Mutating a nanobody against ribosomal protein uL29

The surface this nanobody covers is mostly helical. It takes in the target's N-terminal segment, one face of the long helix that follows, and part of a later helix, and it mixes acidic and basic side chains with aliphatic ones. The target is large ribosomal subunit protein uL29 from Myxococcota, and the sequence used may be one domain of it. All structures and outcomes described here are computed by a structural model, and none has been checked by measurement.

Target sequence: MKPEDIRGNTVEELAVLEGDLRRRLWKARFDNHTNQLDDTSTIQKLRRDLARVKTILTERRVEAANKE

Starting nanobody: QVQLQESGGGLVQAGGSLRLSCAASGRTIEDYVMGWFRQAPGKEREFVATILPTGVALYYTDSVKGRFTISRDNAKNTVYLQMNSLKPDDTAVYYCAATDDPLRSLREPEGYDYWGQGTQVTVSS

Structure prediction before any mutation:
Amino acid sequence: MKPEDIRGNTVEELAVLEGDLRRRLWKARFDNHTNQLDDTSTIQKLRRDLARVKTILTERRVEAANKE
Amino acid sequence: QVQLQESGGGLVQAGGSLRLSCAASGRTIEDYVMGWFRQAPGKEREFVATILPTGVALYYTDSVKGRFTISRDNAKNTVYLQMNSLKPDDTAVYYCAATDDPLRSLREPEGYDYWGQGTQVTVSS
């Protein structure tokens, strides 16, 4: 098991994960705006997870470009 | 803490279908990644499928693609595995697993924090 386990995903799998995190973040922000969010740390966690996924996706784009 | 309980296993003839259920208690699973694993006699526990919190299936092991479907109903706090076109090679104890960290190795048992006790599926020829 590697410290950065997420790196074992394909670009397609990472995109699916990004989409799930974006939907969950939108819902958490909506719930917070309407005073329905129980755990206010939820937004911070989702933002951090999303940032990590986006970082890996950017690395994959750079790797693909360097092959040209 | 999340407690998981599988059900729906049994004996079925090859070509048949079963639907496994995994009922969760202790906490709601709406923010949890859920997965199914299986262990045949004399073999290591192997990955079957993973589903993300919003209900999108993320992974299936190659040997079950097109035959098994993972799904979830967060209102019922339950995850399902629909198993179609069953083969004798699908015979195993099936385990439900959960983690709230989608960035872990979700195809490995080490990626999950909570486990059920398993349900036996036996596929006869």

Residues are numbered sequentially along each chain, with no antibody numbering scheme. Every mutation is in the binder, and each step is compared with the parent sequence, meaning the best design up to that point.

1. What happens when V56P puts a proline into CDR2? The mutation is predicted to be helpful, and it enters the parent sequence. The binder's Val56 only grazes the target's Val16 and Arg23, whereas Pro56 packs against Val16. A compact nonpolar ring suits that aliphatic neighbour, and it may also stiffen the loop. Elsewhere, the binder's Leu103 gains contact with the target's Leu17. The gain comes despite some losses: the binder's Thr54 stops packing on the target's Arg23, its Ser105 stops packing on Asp5, and its Asp100 gives up a backbone hydrogen bond to Lys45.

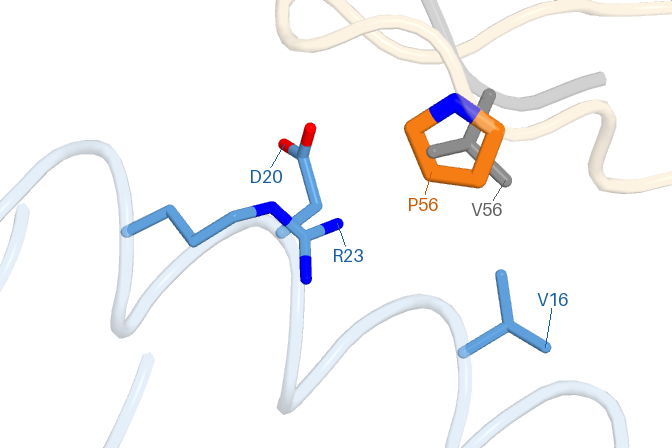
V56P is shown with the old side chain in gray, the new one in orange, and the target's Val16, Asp20 and Arg23 in blue. Throughout, dashed lines are the polar contacts of just the one model drawn; the text follows the consensus of the predictions, so the two can differ.

2. How does the design respond to V33A in CDR1? This is predicted to be harmless but no improvement, so the parent sequence keeps its valine. Neither Val33 nor Ala33 holds a steady contact with the target. Other binder residues adjust: Thr54 packs on the target's Arg23 and Leu58 on its Leu17, while Leu103 loses touch with its Arg52. These shifts appear to roughly cancel.

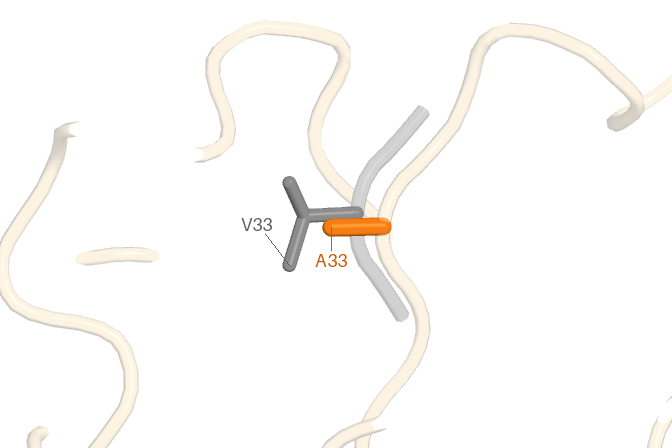
V33A is shown alone, with no target residue close enough to draw.

3. What does L58P do further along CDR2? It is predicted to be very harmful and is dropped. The binder's Leu58 packs against Glu13 and Val16 on the target's long helix. With proline in its place, the model cannot position the nanobody with confidence, so there are no new contacts to compare. Proline lacks both the reach of leucine and a backbone NH, and it may disturb the strand leading out of the loop as well as remove the packing.

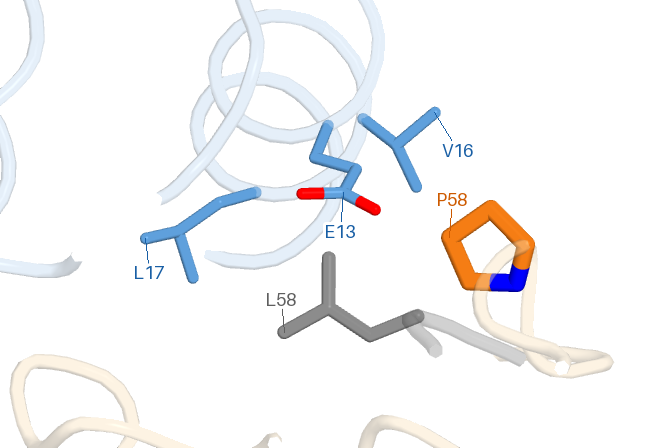
L58P is shown beside the target's Glu13, Val16 and Leu17.

4. What comes of exchanging one isomer for another with L52I? The prediction is again very harmful, and leucine stays. The binder's Leu52 lies against the target's Val16, Leu17 and Asp20, while the isoleucine variant has no reliable binding pose. The two side chains are equal in size and similarly hydrophobic, so shape is the likely cause. Isoleucine branches right next to the backbone and may not fit where leucine lies against the helix.

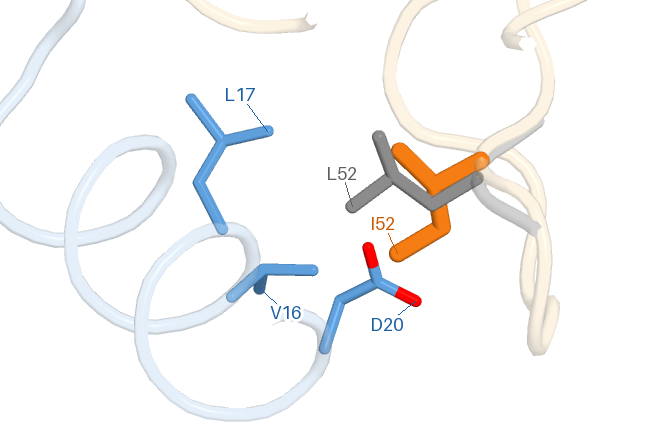
L52I is shown with the target's Val16, Leu17 and Asp20.

5. How do A57V in CDR2 and S105R in CDR3 fare together? The pair is predicted to be helpful, and both mutations are carried forward. The binder's residue 57 only brushes the target's Val16, whether it is alanine or valine. Ser105 has little contact with the target's Asp5 in the parent sequence, but the longer Arg105 packs against it, bringing a positive charge to an acidic spot. The backbone hydrogen bond from the binder's Asp100 to the target's Lys45 also returns. The arginine makes the more visible difference, though this step alone cannot divide the credit.

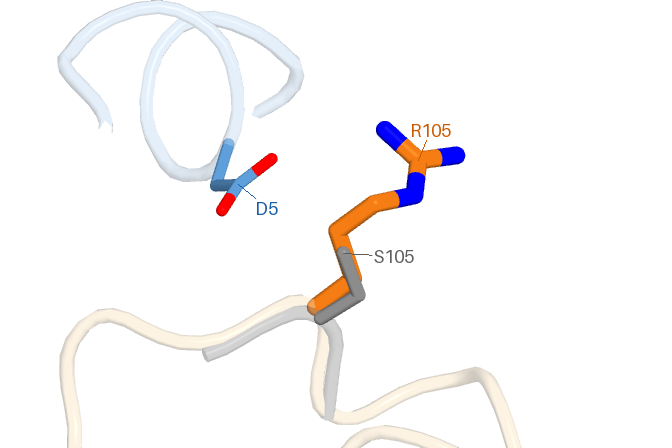
S105R is shown next to the target's Asp5.

6. What follows when CDR2 takes both G55Y and Y59Q? Together they are predicted to be very harmful, and neither is kept. The binder's Tyr59 hydrogen-bonds to the target's Asn9 and packs on Asn9 and Glu13, whereas Gln59 makes only faint contact with Glu13. Gly55 sits at the edge of the target's Asp20, and Tyr55 finds no steady partner despite its bulk. The binder's Thr54 gains packing on the target's Arg23, and its Asp100 loses the bond to Lys45. The lost tyrosine contacts, strain from replacing a loop glycine, or both could be responsible.

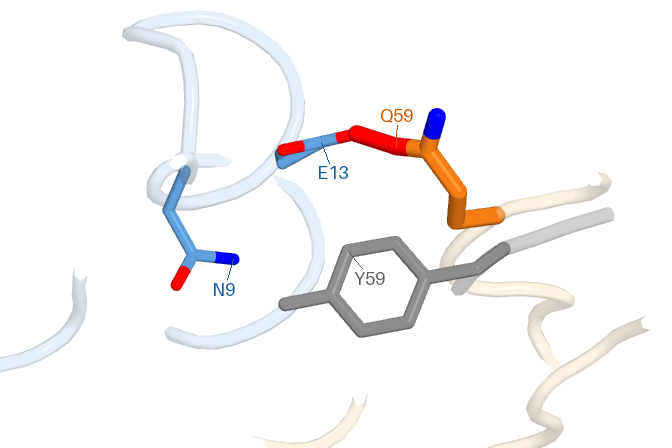
Y59Q is shown with the target's Asn9 and Glu13.

7. What is the effect of Y59R on its own? The predicted effect is harmless, and with nothing clearly gained the parent sequence retains tyrosine. The binder's Arg59 preserves the hydrogen bond to the target's Asn9 and the packing on Glu13, and it adds a salt bridge to Glu13. Packing on Asn9 is lost, as is the bond from the binder's Asp100 to the target's Lys45. An aromatic ring therefore seems optional here, provided the side chain can still engage both Asn9 and Glu13, which glutamine fails to do in step 6.

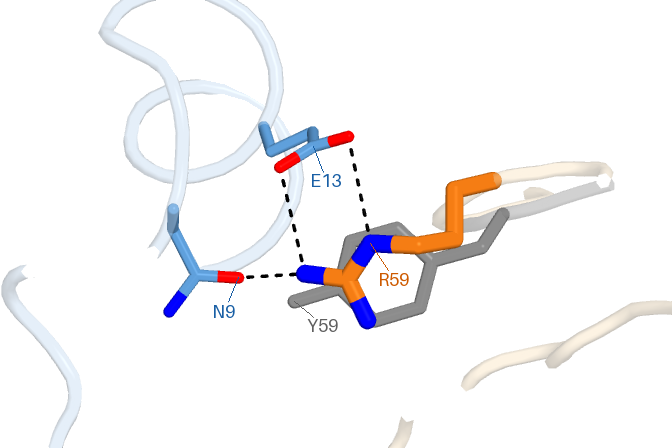
Y59R is shown near the target's Asn9 and Glu13.

8. What does T54H do in the middle of CDR2? This mutation is predicted to be very harmful and is discarded. In the parent sequence, the binder's Thr54 hydrogen-bonds to the target's Asp20 through both backbone and side chain, hydrogen-bonds to Arg23, and packs on Asp20 and Arg24. With histidine, no dependable pose emerges. Threonine offers a hydroxyl close to the backbone, and a larger ring probably cannot make the same short-range bonds in the space available.

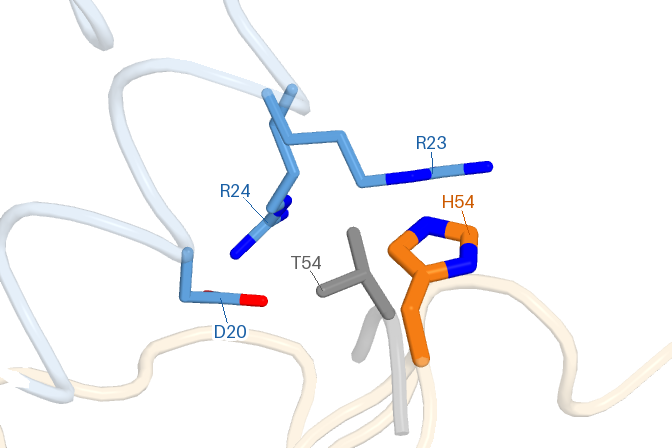
T54H is shown among the target's Asp20, Arg23 and Arg24.

9. And when the neighbouring mutations P53E and T54Y are made at once? The combination is predicted to be very harmful, so the parent sequence stands. The binder's Glu53 packs on the target's Arg24, as Pro53 does, and adds a salt bridge to it, but it also sits near the like charge of Asp20. Tyr54 rests on the target's Arg23 and Arg24 without any of the threonine's hydrogen bonds. Around them the interface rearranges. The binder's Asp31 loses its salt bridge to Arg24, its Asp100 and Pro102 turn from the target's Lys45 and Leu17 to Arg24, and its Leu58 reaches Leu17. Neither mutation is isolated, but the result agrees with step 8 in suggesting that a ring is a poor substitute for Thr54.

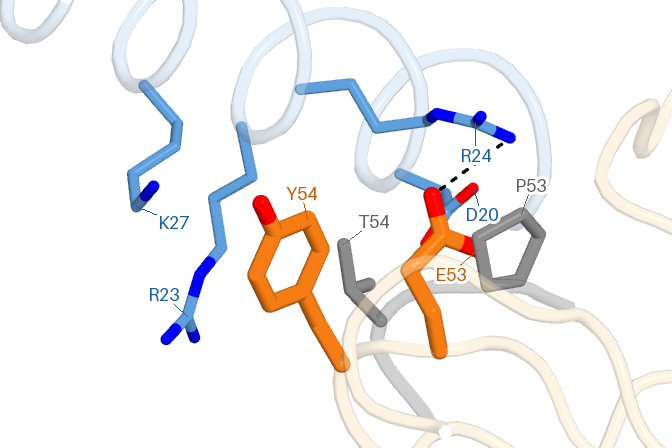
P53E and T54Y are shown with the target's Asp20, Arg23, Arg24 and Lys27.

10. What happens when D31T removes a negative charge from CDR1? The change is predicted to be harmless, without being a gain, and is not adopted. The binder's Asp31 forms a salt bridge with the target's Arg24, which Thr31 scarcely reaches. The binder's Thr54 picks up packing on the target's Arg23, while its Asp100 lets go of Lys45. The salt bridge seems to contribute little overall, perhaps because water competes well for exposed charges.

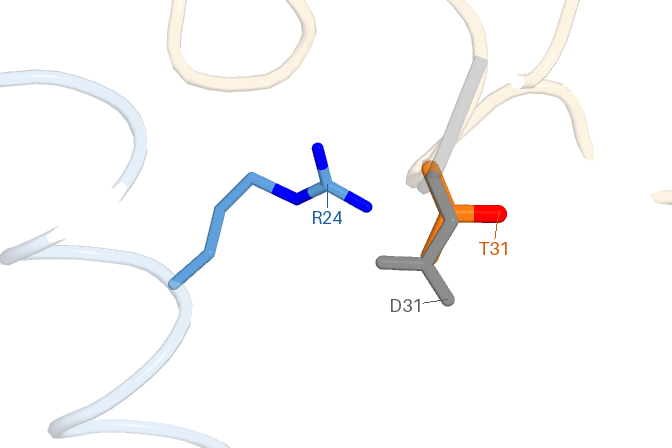
D31T is shown beside the target's Arg24.

11. How does V33A fare in a parent sequence that now carries Val57 and Arg105? Here it is predicted to be helpful, and it is carried forward. The binder's residue 33 still has no steady target contact in either form. As in step 2, the binder's Thr54 gains packing on the target's Arg23 and its Leu58 on Leu17, and this time Asp101 also hydrogen-bonds to the backbone of the target's Met1. The binder's Asp100 and Pro102 lose their contacts with Lys45 and Leu17, respectively. The smaller side chain may let the loops settle differently, but the contacts do not fully explain the gain. A mutation that is neutral in one background can evidently matter in another.

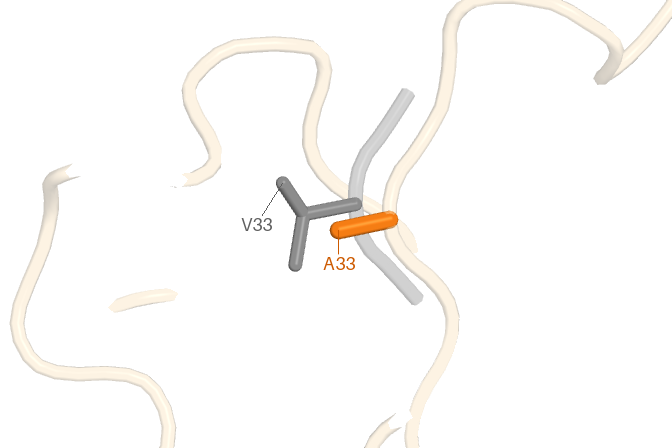
V33A is shown in the later background, with no target residue near enough to draw.

12. What results from reversing a CDR3 charge with R105D? The reversal is predicted to be harmful and is set aside. The binder's Arg105 now both packs on the target's Asp5 and forms a salt bridge with it, whereas Asp105 hardly meets it. The binder's neighbouring Arg104 also loses its packing on the target's Met1. A short acidic side chain is probably a poor match for a stretch of target that carries Glu4 and Asp5.

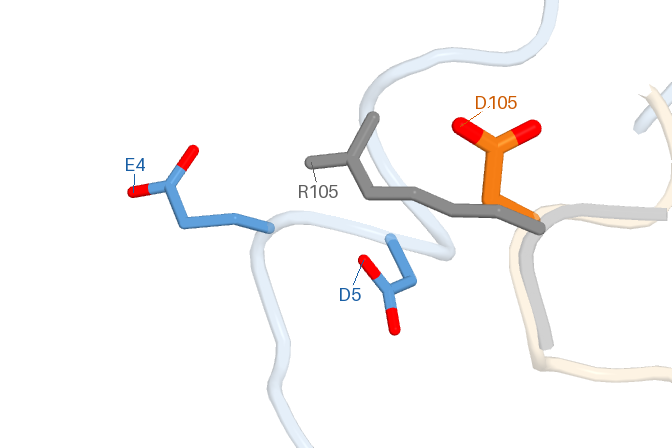
R105D is shown with the target's Glu4 and Asp5.

13. What about R105S, which restores the starting residue at that position? It too is predicted to be harmful, and arginine remains. The binder's Ser105 hydrogen-bonds to the target's Asp5 but supplies neither the salt bridge nor the packing. The contacts that the binder's Asp101 and Arg104 make with the target's Met1 disappear as well. Because Val57 stays in place, this step shows that Arg105 has value of its own in this background, probably through both charge and length. The contribution of A57V remains unknown.

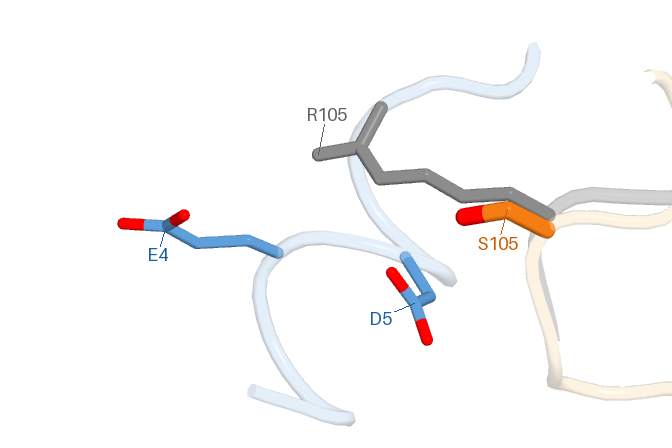
R105S is shown near the target's Glu4 and Asp5.

14. How does CDR2 respond to the larger side chains of P56R and L58F? The two together are predicted to be very harmful, and both are dropped. The binder's Arg56 keeps the proline's contact with the target's Val16 and extends to Gly19 and Asp20. Phe58 packs on the target's Glu13 and Leu17 but loses the leucine's contact with Val16. Meanwhile the binder's Thr54 loses its hydrogen bond to the target's Arg23, and its Tyr59 loses both the bond to Asn9 and the packing on Glu13. The added bulk may unseat the loop from the helix, although the blame cannot be assigned to either mutation alone.

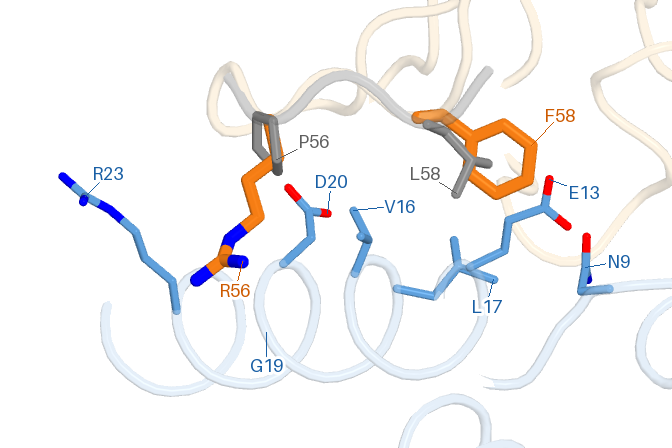
P56R and L58F are shown along the target's surface, including Glu13, Val16, Leu17 and Asp20.

15. What does R107N change in CDR3? The outcome is predicted to be harmful, so Arg107 is retained. This binder arginine forms a salt bridge with the target's Glu13, while the shorter, neutral asparagine has no lasting contact with the target. The binder's Leu58 also comes away from the target's Leu17, and its Asp101 loses the bond to Met1. Unlike the salt bridge removed in step 10, this one appears to matter, possibly by helping to hold the surrounding contacts in place.

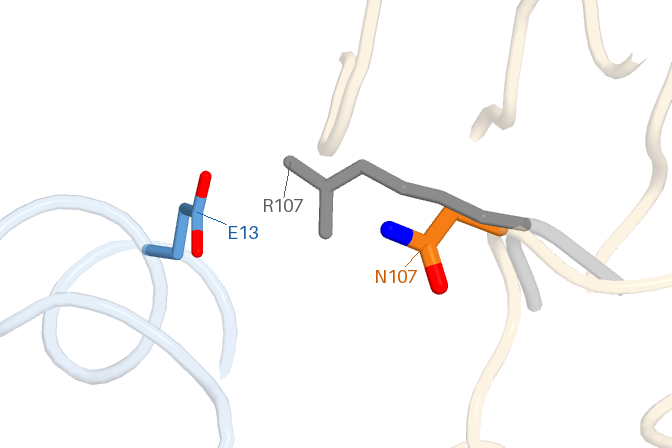
R107N is shown with the target's Glu13.

16. How does the design take L103I, an isomer exchange in CDR3? Isoleucine is predicted to be harmful here and is not kept. The binder's Leu103 packs among the target's Met1, Ile6, Leu17, Asp49 and Val53, a largely hydrophobic site where the N-terminal segment meets the two helices. Ile103 keeps Met1, Ile6 and Asp49 but misses Leu17 and Val53, and the binder's Asp101 loses its bond to Met1. Leucine branches further from the backbone, which probably lets it fill the site more completely.

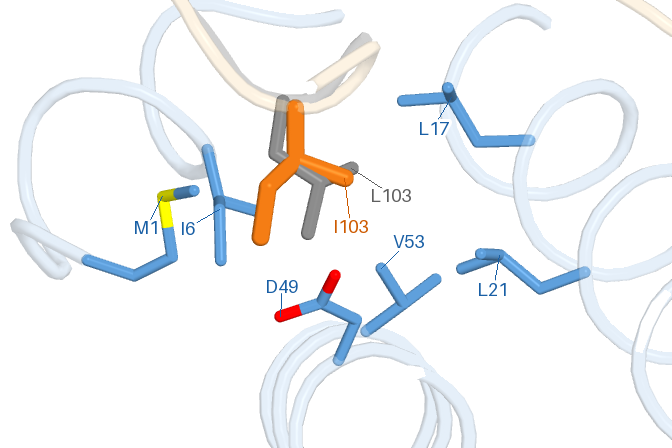
L103I is shown among the target's Met1, Ile6, Leu17, Leu21, Asp49 and Val53.

17. What happens when G55S adds a small side chain to CDR2? This is predicted to be very harmful, and glycine stays. The binder's Gly55 only skims the target's Asp20, and Ser55 has no steady target contact. Far along the chain, the binder's Asp101 and Arg104 lose their contacts with the target's Met1. These changes hardly explain so large an effect. The loop may need a backbone conformation that only glycine adopts easily, which would also fit the result with Tyr55 in step 6.

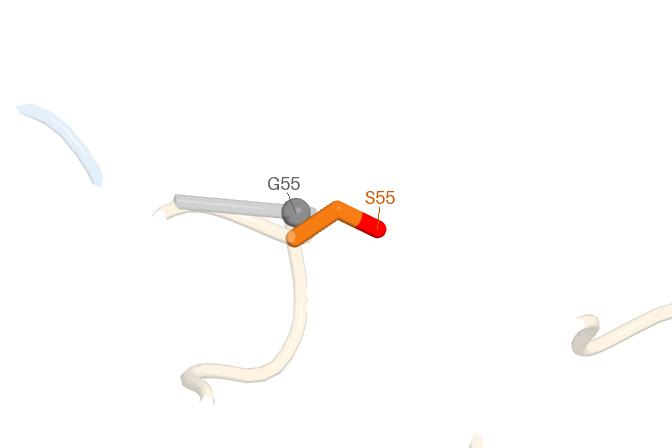
G55S is shown by itself, as no target residue lies close enough to draw.

The best design overall is the one made in step 11, which carries V33A, V56P, A57V and S105R. It is predicted to be a large improvement on the starting nanobody, and its interface is modelled with confidence.

Best design: QVQLQESGGGLVQAGGSLRLSCAASGRTIEDYAMGWFRQAPGKEREFVATILPTGPVLYYTDSVKGRFTISRDNAKNTVYLQMNSLKPDDTAVYYCAATDDPLRRLREPEGYDYWGQGTQVTVSS

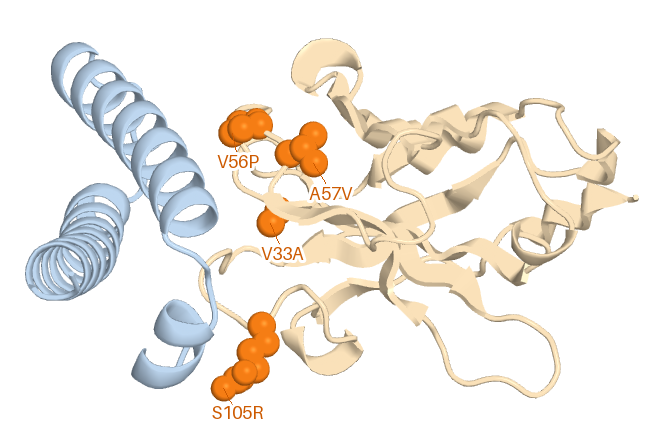
The whole final complex is shown with the target in pale blue, the binder in pale orange, and the side chains that differ from the start as orange spheres.

What, then, does this target want from a binder? Along its long helix, the predictions favor a closely fitted CDR2. The binder's Leu52, Pro56 and Leu58 cover the nonpolar patch at the target's Val16 and Leu17, and the small hydroxyl-bearing Thr54 serves the target's Asp20 and Arg23. Binder position 55 does best as glycine. Position 59 accepts tyrosine or arginine, either of which reaches the target's Asn9 and Glu13.

In CDR3, the predictions favor leucine at 103 for the hydrophobic site around the target's Ile6, Leu17 and Val53, and arginines at 105 and 107 to meet the target's Asp5 and Glu13. In CDR1, alanine at 33 helps in the later background, and the salt bridge from Asp31 appears dispensable.

The predictions argue against isoleucine at binder positions 52 and 103, rings at 54, a side chain at 55, proline at 58, extra bulk at 56 and 58 together, and short neutral or acidic residues in place of the arginines at 105 and 107.